# Designing a nanobody against a PilZ domain-containing protein from Geobacteraceae

One histidine stands out on the target's surface here: it sits on a strand, the only histidine in the site, with acidic, polar and greasy neighbors. The target is a PilZ domain-containing protein from Geobacteraceae; PilZ domains are best known for binding the bacterial messenger cyclic di-GMP. The binder is a nanobody, whose three CDR loops and some framework residues face the site.

Target sequence: MYKEKRNFARLALHAKANIHVDDEMVEAEVENLSMKGVFVTSARKMEIEDKVSVTIYHTLTPQILCDLKAKVVRVTDRGMGLQFEKTLLD

Starting nanobody sequence: QVQLVESGGGLVQVGGSLRLSCVVSGSDFSGLFIGWYRQAPGKRREMVADILPTGNTFYAGSVKGRFTISRDNAKKTSYLQMNNVKPEDTGVYYCRLTGGPSYWGQGTQVTVSS

The predicted pose of the binder on its target:
Amino acid sequence: MYKEKRNFARLALHAKANIHVDDEMVEAEVENLSMKGVFVTSARKMEIEDKVSVTIYHTLTPQILCDLKAKVVRVTDRGMGLQFEKTLLD
Amino acid sequence: QVQLVESGGGLVQVGGSLRLSCVVSGSDFSGLFIGWYRQAPGKRREMVADILPTGNTFYAGSVKGRFTISRDNAKKTSYLQMNNVKPEDTGVYYCRLTGGPSYWGQGTQVTVSS
Repeated sequence: MYKEKRNFARLALHAKANIHVDDEMVEAEVENLSMKGVFVTSARKMEIEDKVSVTIYHTLTPQILCDLKAKVVRVTDRGMGLQFEKTLLD
Repeated sequence: QVQLVESGGGLVQVGGSLRLSCVVSGSDFSGLFIGWYRQAPGKRREMVADILPTGNTFYAGSVKGRFTISRDNAKKTSYLQMNNVKPEDTGVYYCRLTGGPSYWGQGTQVTVSS
């Protein structure tokens, strides 16, 4: 039951992300998306604590899903985890 | 197929202005991302500006306040207005279409002279 709600969120994974930081734009594939953050797969990685602008869009019906500020909180060999700064406005 | 053609490059004096254009054909331009990049001699290609389908814009720190990116969806065209140009703005300027498959133009040379 809870697992199926997470599966619904994963069904939106026909999504990509444009990530802007300083003088760079990185295109990445969205792997996991939640209310607090996103994990993207990308060969190009940034550094932990980098602040970025993230635009997530659906590729099949080009539609922006969200356009948020975020911070890099994890870097792996496959990609990176971004934490949305939306909660900082509370 | 998809083609991107830059124009408007040339020689410009320090402190002057120049407007670059990028005309896109063979795609549905309006839902896609348009960016401008440049490559100076001996340097890596770097992002200059990017404009989303929503109209939101992003600029490299070195050009912020001097350059303005815009788009005209009816003409499938992006513009890069370059004001108060500096010697470090010299390079080949490329437009790039993303949001689907990535496409590049062939580039237009900008040379800033004193």

Residues are numbered sequentially along each chain. The structures and the outcomes below are all computed; nobody has measured binding here.

The histidine is the target's H20. In the starting model, the binder's D50 (CDR2) hydrogen-bonds to it, and the binder's F58 (CDR2) lies against it and the target's S53. The binder's F33 (CDR1) covers the target's N18, T55 and Y57. Also in CDR2, L52 touches the target's T55, T54 touches its I64, and N56 hydrogen-bonds to its D67. From the framework, M47 and A60 sit against the target's D23, and the backbone of G61 hydrogen-bonds to that same residue.

## 1. P53I + N56R + G100P

What happens when two CDR2 residues and one CDR3 residue change together: P53 to isoleucine, N56 to arginine and G100 to proline?

The triple mutant is strongly favored by the calculation and becomes the best design so far. N56 had a hydrogen bond to the target's D67. R56 forms a salt bridge with D67 and adds a hydrogen bond to S53. P53 and G100 had no steady contact; now I53 lightly meets the target's I64, and P100 rests on T59. The binder's L32 also gains Y57 and Q63, and L52 gains I64. A positive charge opposite D67 probably helps, though the three mutations are not separated.

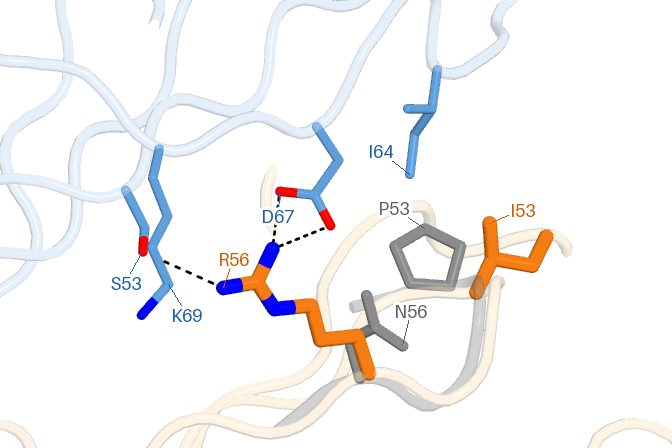
The P53I and N56R mutations, with old side chains in gray, new ones in orange and the target's S53, I64, D67 and K69 in blue. Here and below, any dashes link polar atoms that lie close in one sampled model; only those that persist from model to model count as bonds in the text.

## 2. R56N + G99N

Can R56 in CDR2 go back to asparagine while G99 in CDR3 also becomes asparagine?

This mutant is strongly disfavored by the calculation, so the best design so far stays. R56 held the target's D67 through a salt bridge and S53 through a hydrogen bond, while G99 only grazed Y57. The model cannot place the mutant reliably, so its new contacts are unknown. Asparagine has no charge to offer D67, which may be part of the loss; G99N may contribute too.

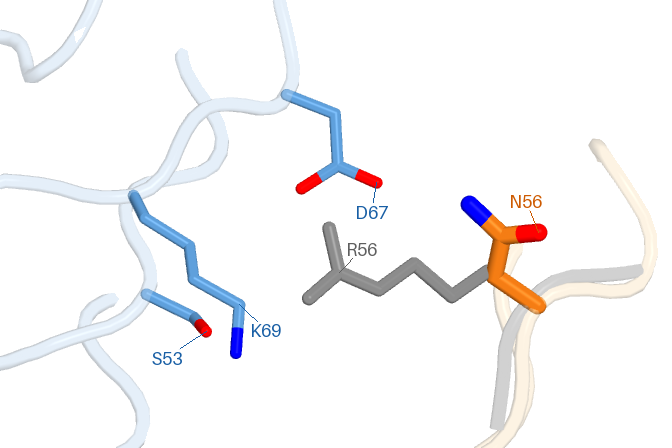
The R56N mutation laid onto the earlier design's pose, with the target's S53, D67 and K69.

## 3. L32M + F58Y + T98S

What if one residue in each CDR is swapped for a close relative: L32 to methionine in CDR1, F58 to tyrosine in CDR2 and T98 to serine in CDR3?

The calculation strongly disfavors the combination, and it is dropped. In the best design so far, L32 covers the target's Y57, P62 and Q63, F58 covers H20 and S53, and T98 lightly meets N18, M25 and Y57. No dependable position is predicted for the mutant. One possibility is that tyrosine's extra hydroxyl suits the spot at 58 poorly, but any of the three could be responsible.

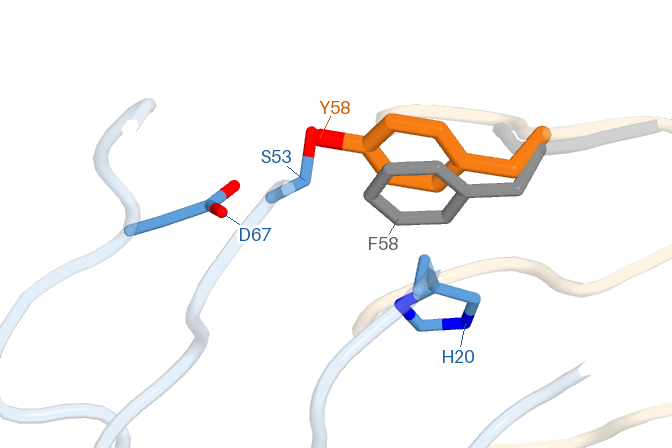
The F58Y mutation laid onto the earlier design's pose, with the target's H20, S53 and D67.

## 4. F33L + L52G + R56G + F58Y

How does the binder fare with F33 in CDR1 changed to leucine and, in CDR2, L52 and R56 changed to glycine and F58 to tyrosine?

Strongly disfavored by the calculation, this mutant is not kept. F33 lay against the target's N18, T55 and Y57, L52 against I64, and F58 against H20 and S53, while R56 was paired with D67 and S53. The mutant's placement is too uncertain to read. Glycine has no side chain, so L52G and R56G likely give up the greasy contact and the charge, but the four effects cannot be split.

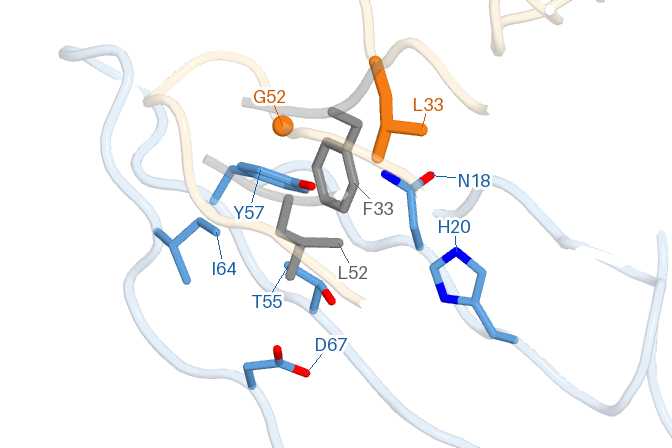
The F33L and L52G mutations, with the target's N18, H20, T55, Y57, I64 and D67.

## 5. D28T + Y59T

What do two threonines do, one replacing D28 in CDR1 and the other replacing Y59 in CDR2?

The double mutant is favored by the calculation and becomes the best design so far. Neither original residue had a steady contact with the target. T28 still has none, and T59 comes only lightly near the target's D22. Elsewhere, the binder's F29 now sits against P62. These contacts are too slight to explain the gain with confidence.

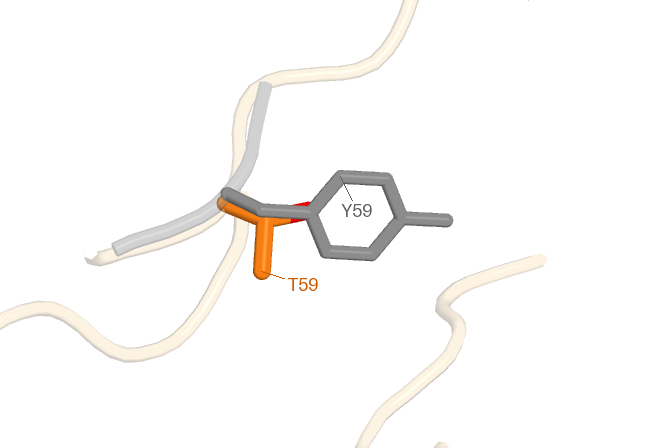
The Y59T mutation, with no target residue close enough to be drawn.

## 6. F29Y + F58Y + T59D

Do extra polar groups help when F29 in CDR1 and F58 in CDR2 become tyrosine and T59 in CDR2 becomes aspartate?

The calculation strongly disfavors this mutant, and the best design so far stands. Y58 keeps F58's contacts with the target's H20 and S53 and adds hydrogen bonds to T55 and D67. Y29, however, loses P62, and D59 stays lightly near D22. Around them, the binder's L32 loses Q63, F33 loses Y57, and E46 comes near D23, like charge to like. M47 gains H20 and a backbone hydrogen bond with D23. The new acid at 59, close to acidic D22, is a plausible cost.

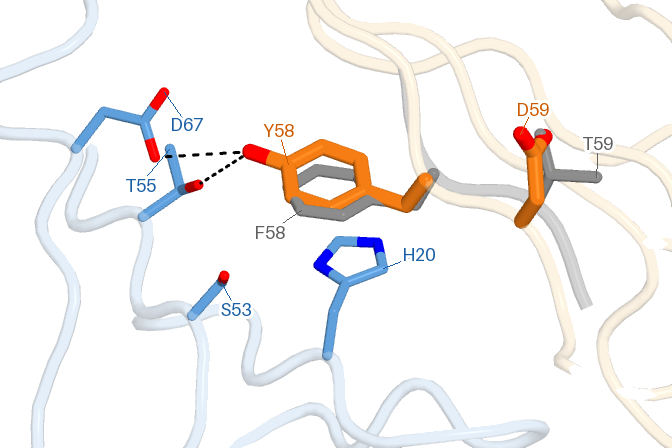
The F58Y and T59D mutations, with the target's H20, S53, T55 and D67.

## 7. T28D + I53V + T98V

What if T28 in CDR1 returns to aspartate, while I53 in CDR2 and T98 in CDR3 both become valine?

This mutant is strongly disfavored by the calculation and is set aside. Position 28 has no steady contact either way, and V53 grazes the target's I64 just as I53 did. T98 leaned on E27, whereas V98 only lightly meets N18, M25 and E27. The binder's F29 also loses P62, and D50 loses its packing against H20. These losses point the same way as the outcome but look too small to account for its size.

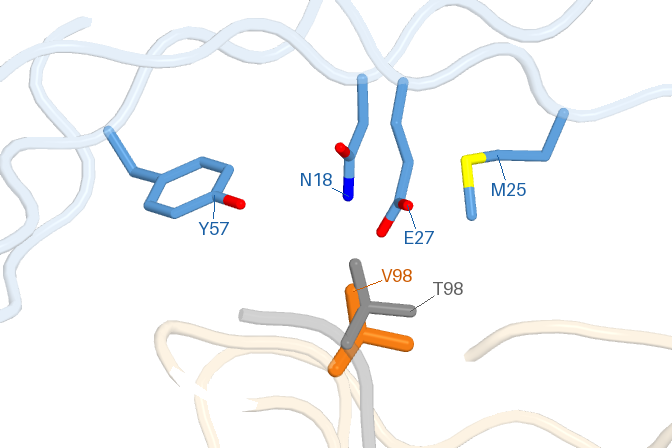
The T98V mutation, with the target's N18, M25, E27 and Y57.

## 8. L52Y + R96W

Can two large aromatics be accommodated, tyrosine for L52 in CDR2 and tryptophan for R96 in CDR3?

The pair is strongly disfavored by the calculation, so neither mutation is carried forward. L52 sat against the target's I64, and R96 formed a salt bridge with E27. The model finds no reliable position for the mutant. Tryptophan carries no charge to answer E27, which may matter, though L52Y could be just as much to blame.

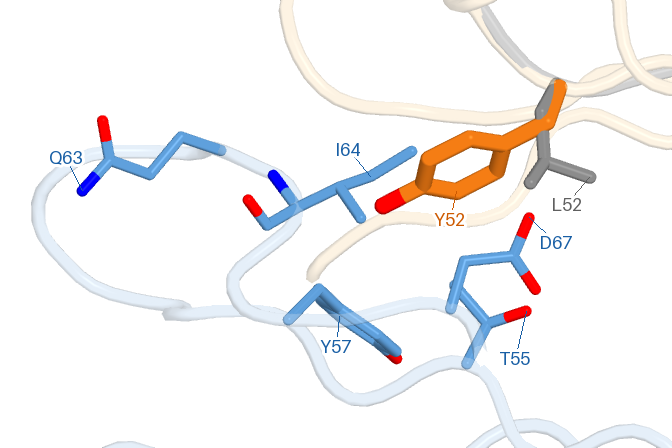
The L52Y mutation laid onto the earlier design's pose, with the target's T55, Y57, Q63, I64 and D67.

## 9. F58V + G99N

Does a smaller greasy residue serve at F58 in CDR2, here valine, with G99 in CDR3 changed to asparagine?

The calculation strongly disfavors the double mutant, leaving the best design so far unchanged. F58 covered the target's H20 and S53, and G99 only brushed Y57. Where the mutant would sit is unclear. Valine is smaller and not aromatic, so it probably covers less of H20, but G99N is not ruled out as a cause.

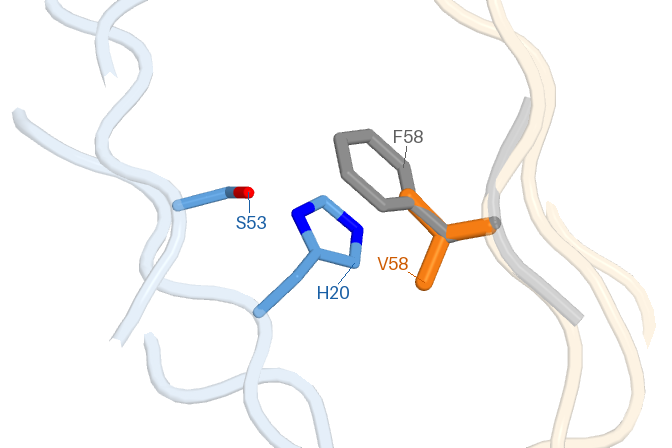
The F58V mutation laid onto the earlier design's pose, with the target's H20 and S53.

## 10. L52F + F58L + P100Q

What if L52 and F58 in CDR2 become phenylalanine and leucine, and P100 in CDR3 becomes glutamine?

This mutant, too, is strongly disfavored by the calculation and goes no further. L52 met the target's I64, F58 met H20 and S53, and P100 lay on K16, Y57 and T59. The predicted placement cannot be trusted. The swap moves the aromatic ring from 58 to 52, which may leave H20 poorly covered; the share due to P100Q is unknown.

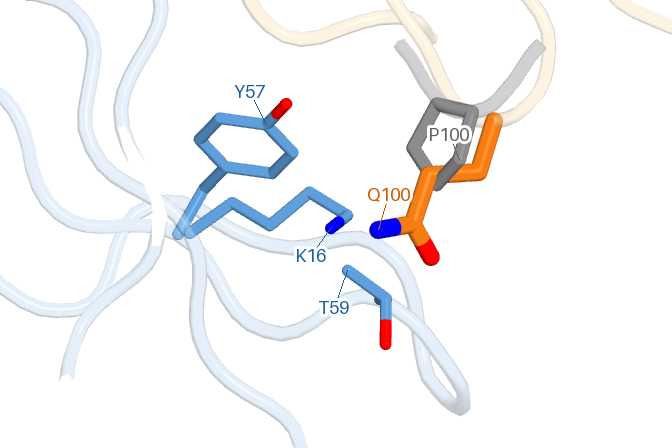
The P100Q mutation laid onto the earlier design's pose, with the target's K16, Y57 and T59.

## 11. F58I + S102G

How does isoleucine do in place of F58 in CDR2, with S102 in CDR3 reduced to glycine?

Strongly disfavored by the calculation, this mutant is discarded. I58 still reaches the target's H20 but loses S53, and G102 loses a light touch on E27. The binder's F29 lets go of P62, M47 trades D23 for H20, Y37 gains M25, and E46 comes near D23, again like charge to like. Isoleucine's lack of a flat ring is a likely part of the problem.

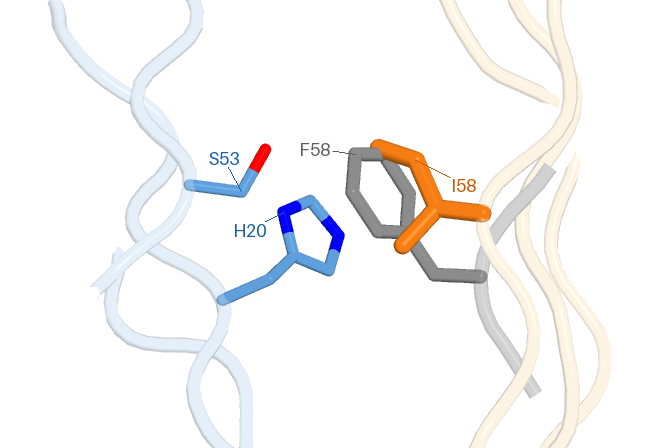
The F58I mutation, with the target's H20 and S53.

## 12. D50Y + L52I + F58R

What follows when three CDR2 positions change at once: D50 to tyrosine, L52 to isoleucine and F58 to arginine?

The triple mutant is strongly disfavored by the calculation and is not adopted. D50 hydrogen-bonded to the target's H20 and lay against it, F58 covered H20 and S53, and L52 touched I64. The mutant has no reliable predicted position. D50Y removes the acid facing H20, and F58R puts a charge where a greasy ring was; either could plausibly hurt.

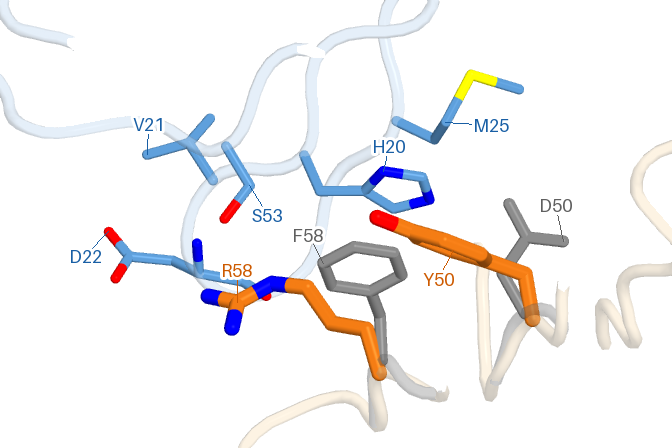
The D50Y and F58R mutations laid onto the earlier design's pose, with the target's H20, V21, D22, M25 and S53.

## 13. L32I + L52F + S102L

Can greasy residues be reshuffled, with L32 in CDR1 as isoleucine, L52 in CDR2 as phenylalanine and S102 in CDR3 as leucine?

The calculation strongly disfavors it, and the best design so far remains. L32 covered the target's Y57, P62 and Q63, L52 met I64, and S102 lightly touched E27. The new arrangement is not predicted with any certainty. Phenylalanine may simply be too bulky at 52, but the other two mutations share the suspicion.

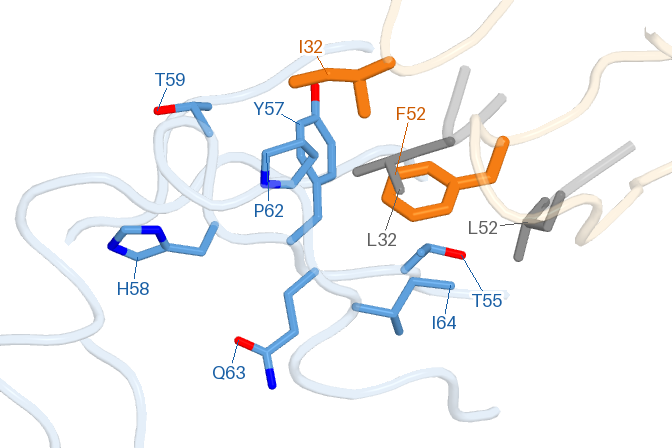
The L32I and L52F mutations, with the target's T55, Y57, H58, T59, P62, Q63 and I64.

## 14. S30D + L32I + T59Y

What if CDR1 takes aspartate at S30 and isoleucine at L32, while T59 in CDR2 goes back to tyrosine?

This mutant is strongly disfavored by the calculation and is left behind. I32 keeps all of L32's contacts, the target's Y57, P62 and Q63, and adds I64. D30 lightly meets P62, and Y59 stays near D22 as T59 did. The binder's L52 gains T55, but F33 loses Y57 and M47 loses D23. With gains and losses mixed, the contacts do not explain so large a drop.

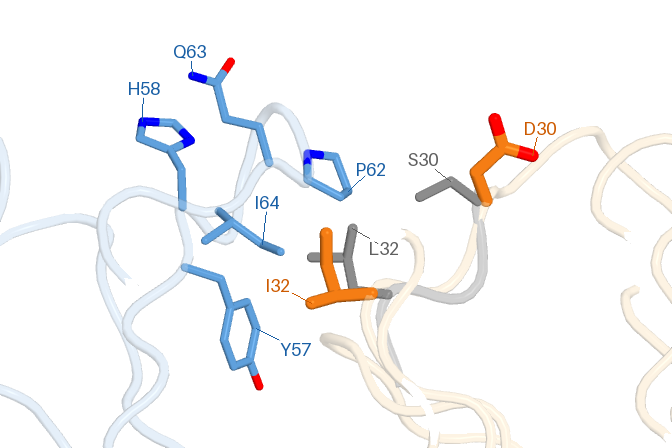
The S30D and L32I mutations, with the target's Y57, H58, P62, Q63 and I64.

## 15. S30D + G31E + I34M + P101D

What do four mutations do together: S30 to aspartate, G31 to glutamate and I34 to methionine in CDR1, and P101 to aspartate in CDR3?

The quadruple mutant is favored by the calculation and becomes the best design so far. None of the four residues has a steady contact with the target, before or after. The gains lie elsewhere: the binder's I53 now sits firmly against I64, T98 against M25, and the backbone of P100 hydrogen-bonds to K16. The effect may be indirect, through the shape of the loops, but the contacts do not show which mutation matters.

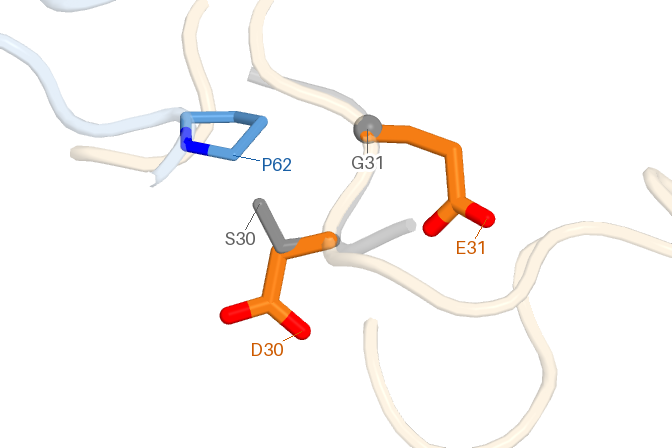
The S30D and G31E mutations, with the target's P62.

## 16. D50I + T98S

Can D50 in CDR2 give way to isoleucine while T98 in CDR3 becomes serine?

The double mutant is strongly disfavored by the calculation, so both residues stay as they were. D50 hydrogen-bonded to the target's H20 and lay against it; T98 hydrogen-bonded to N18 and sat against M25. The mutant's position is too doubtful to interpret. Isoleucine cannot hydrogen-bond to H20 through its side chain, a probable cost, with T98S as a possible second one.

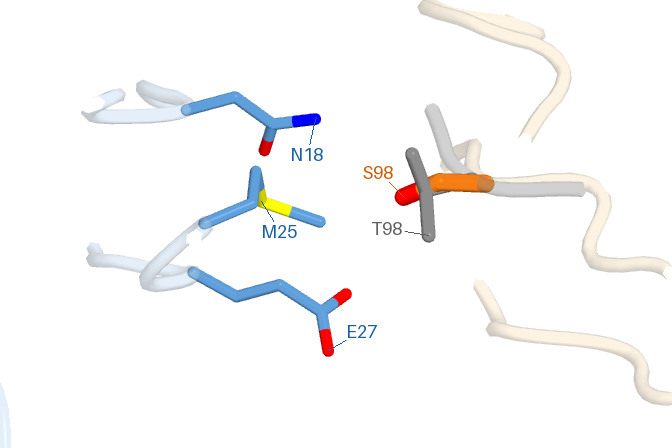
The T98S mutation laid onto the earlier design's pose, with the target's N18, M25 and E27.

## 17. F33N + F58S

What if two phenylalanines become small and polar, F33 in CDR1 as asparagine and F58 in CDR2 as serine?

Strongly disfavored by the calculation, this mutant is rejected. F33 covered the target's N18, H20, T55 and Y57, and F58 covered H20 and S53. No trustworthy placement is predicted. Losing two large greasy rings at once likely strips much of the cover from this patch, though the two losses cannot be weighed separately.

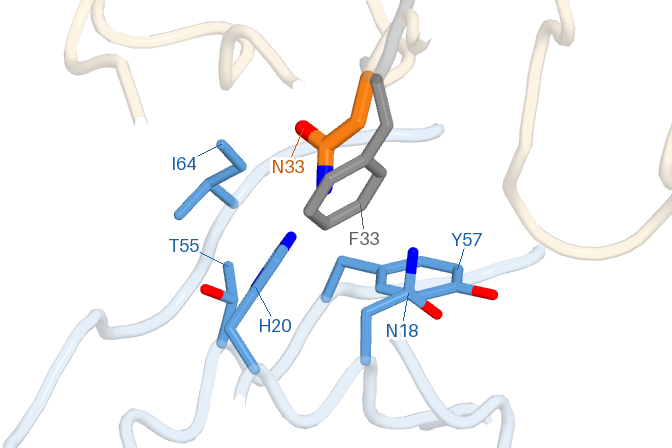
The F33N mutation laid onto the earlier design's pose, with the target's N18, H20, T55, Y57 and I64.

## 18. D50E + I53V + F58Y + P100M

Do four conservative swaps hold up: D50 to glutamate, I53 to valine and F58 to tyrosine in CDR2, with P100 to methionine in CDR3?

The calculation strongly disfavors them together, and the best design so far is unchanged. E50 keeps the hydrogen bond to the target's H20 but not the packing. V53 only grazes I64. Y58 keeps H20 and S53 and adds a hydrogen bond to D67. M100 keeps its backbone hydrogen bond to K16 and its contact with T59 but loses P62. Elsewhere, the binder's F33 loses H20, M47 loses E24, and R56 loses its hydrogen bond to S53. Several small misfits may add up here.

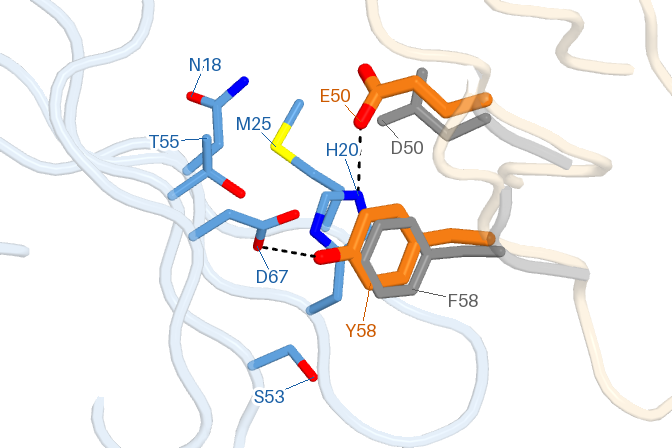
The D50E and F58Y mutations, with the target's N18, H20, M25, S53, T55 and D67.

## The overall best design

The best design overall is the mutant from question 15, which also carries the mutations from questions 1 and 5. The calculation strongly favors it over the starting nanobody.

Final nanobody sequence: QVQLVESGGGLVQVGGSLRLSCVVSGSTFDELFMGWYRQAPGKRREMVADILITGRTFTAGSVKGRFTISRDNAKKTSYLQMNNVKPEDTGVYYCRLTGPDSYWGQGTQVTVSS

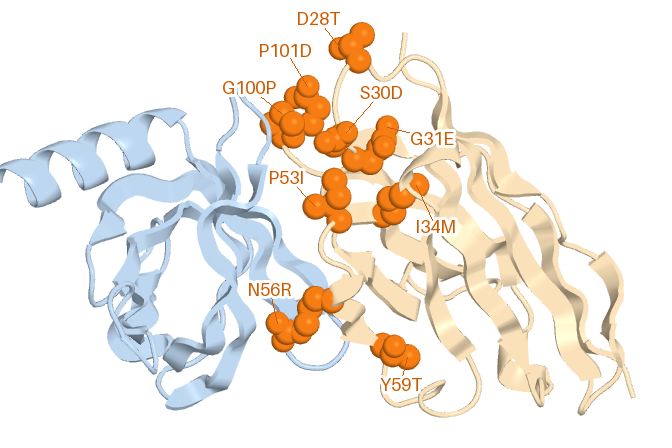
The whole final complex, with the target in pale blue, the binder in pale orange and the side chains that differ from the start as orange spheres.

## What this target wants from a binder

The predictions favor an aromatic and greasy core with charges placed around it. At 58, phenylalanine covers H20 and S53; tyrosine, valine, leucine, isoleucine, arginine and serine all appear only in disfavored mutants, even where tyrosine gains hydrogen bonds. At 33, phenylalanine covers N18, H20, T55 and Y57, and leucine and asparagine fare badly in combination. Leucine is the safer choice at 32 and 52, and isoleucine at 53, against Y57, P62, Q63, T55 and I64.

For the polar contacts, the predictions favor aspartate at 50 for H20, arginine at 56 for D67 and S53, and arginine at 96 for E27. At 98, threonine meets N18 and M25; serine and valine appear only in disfavored mutants. Proline at 100 suits K16, T59 and P62 better than glutamine or methionine seem to. M47, A60 and G61 sit by D23 but are never varied, so their value is untested.

Things to avoid, on these predictions, are removing the charge at 56 or 96, replacing the ring at 58, and adding acid at 59 near D22. Asparagine at 99 is also suspect. Nearly all of this comes from mutations made together, so each lesson about a single position is a lead to test, not a settled rule.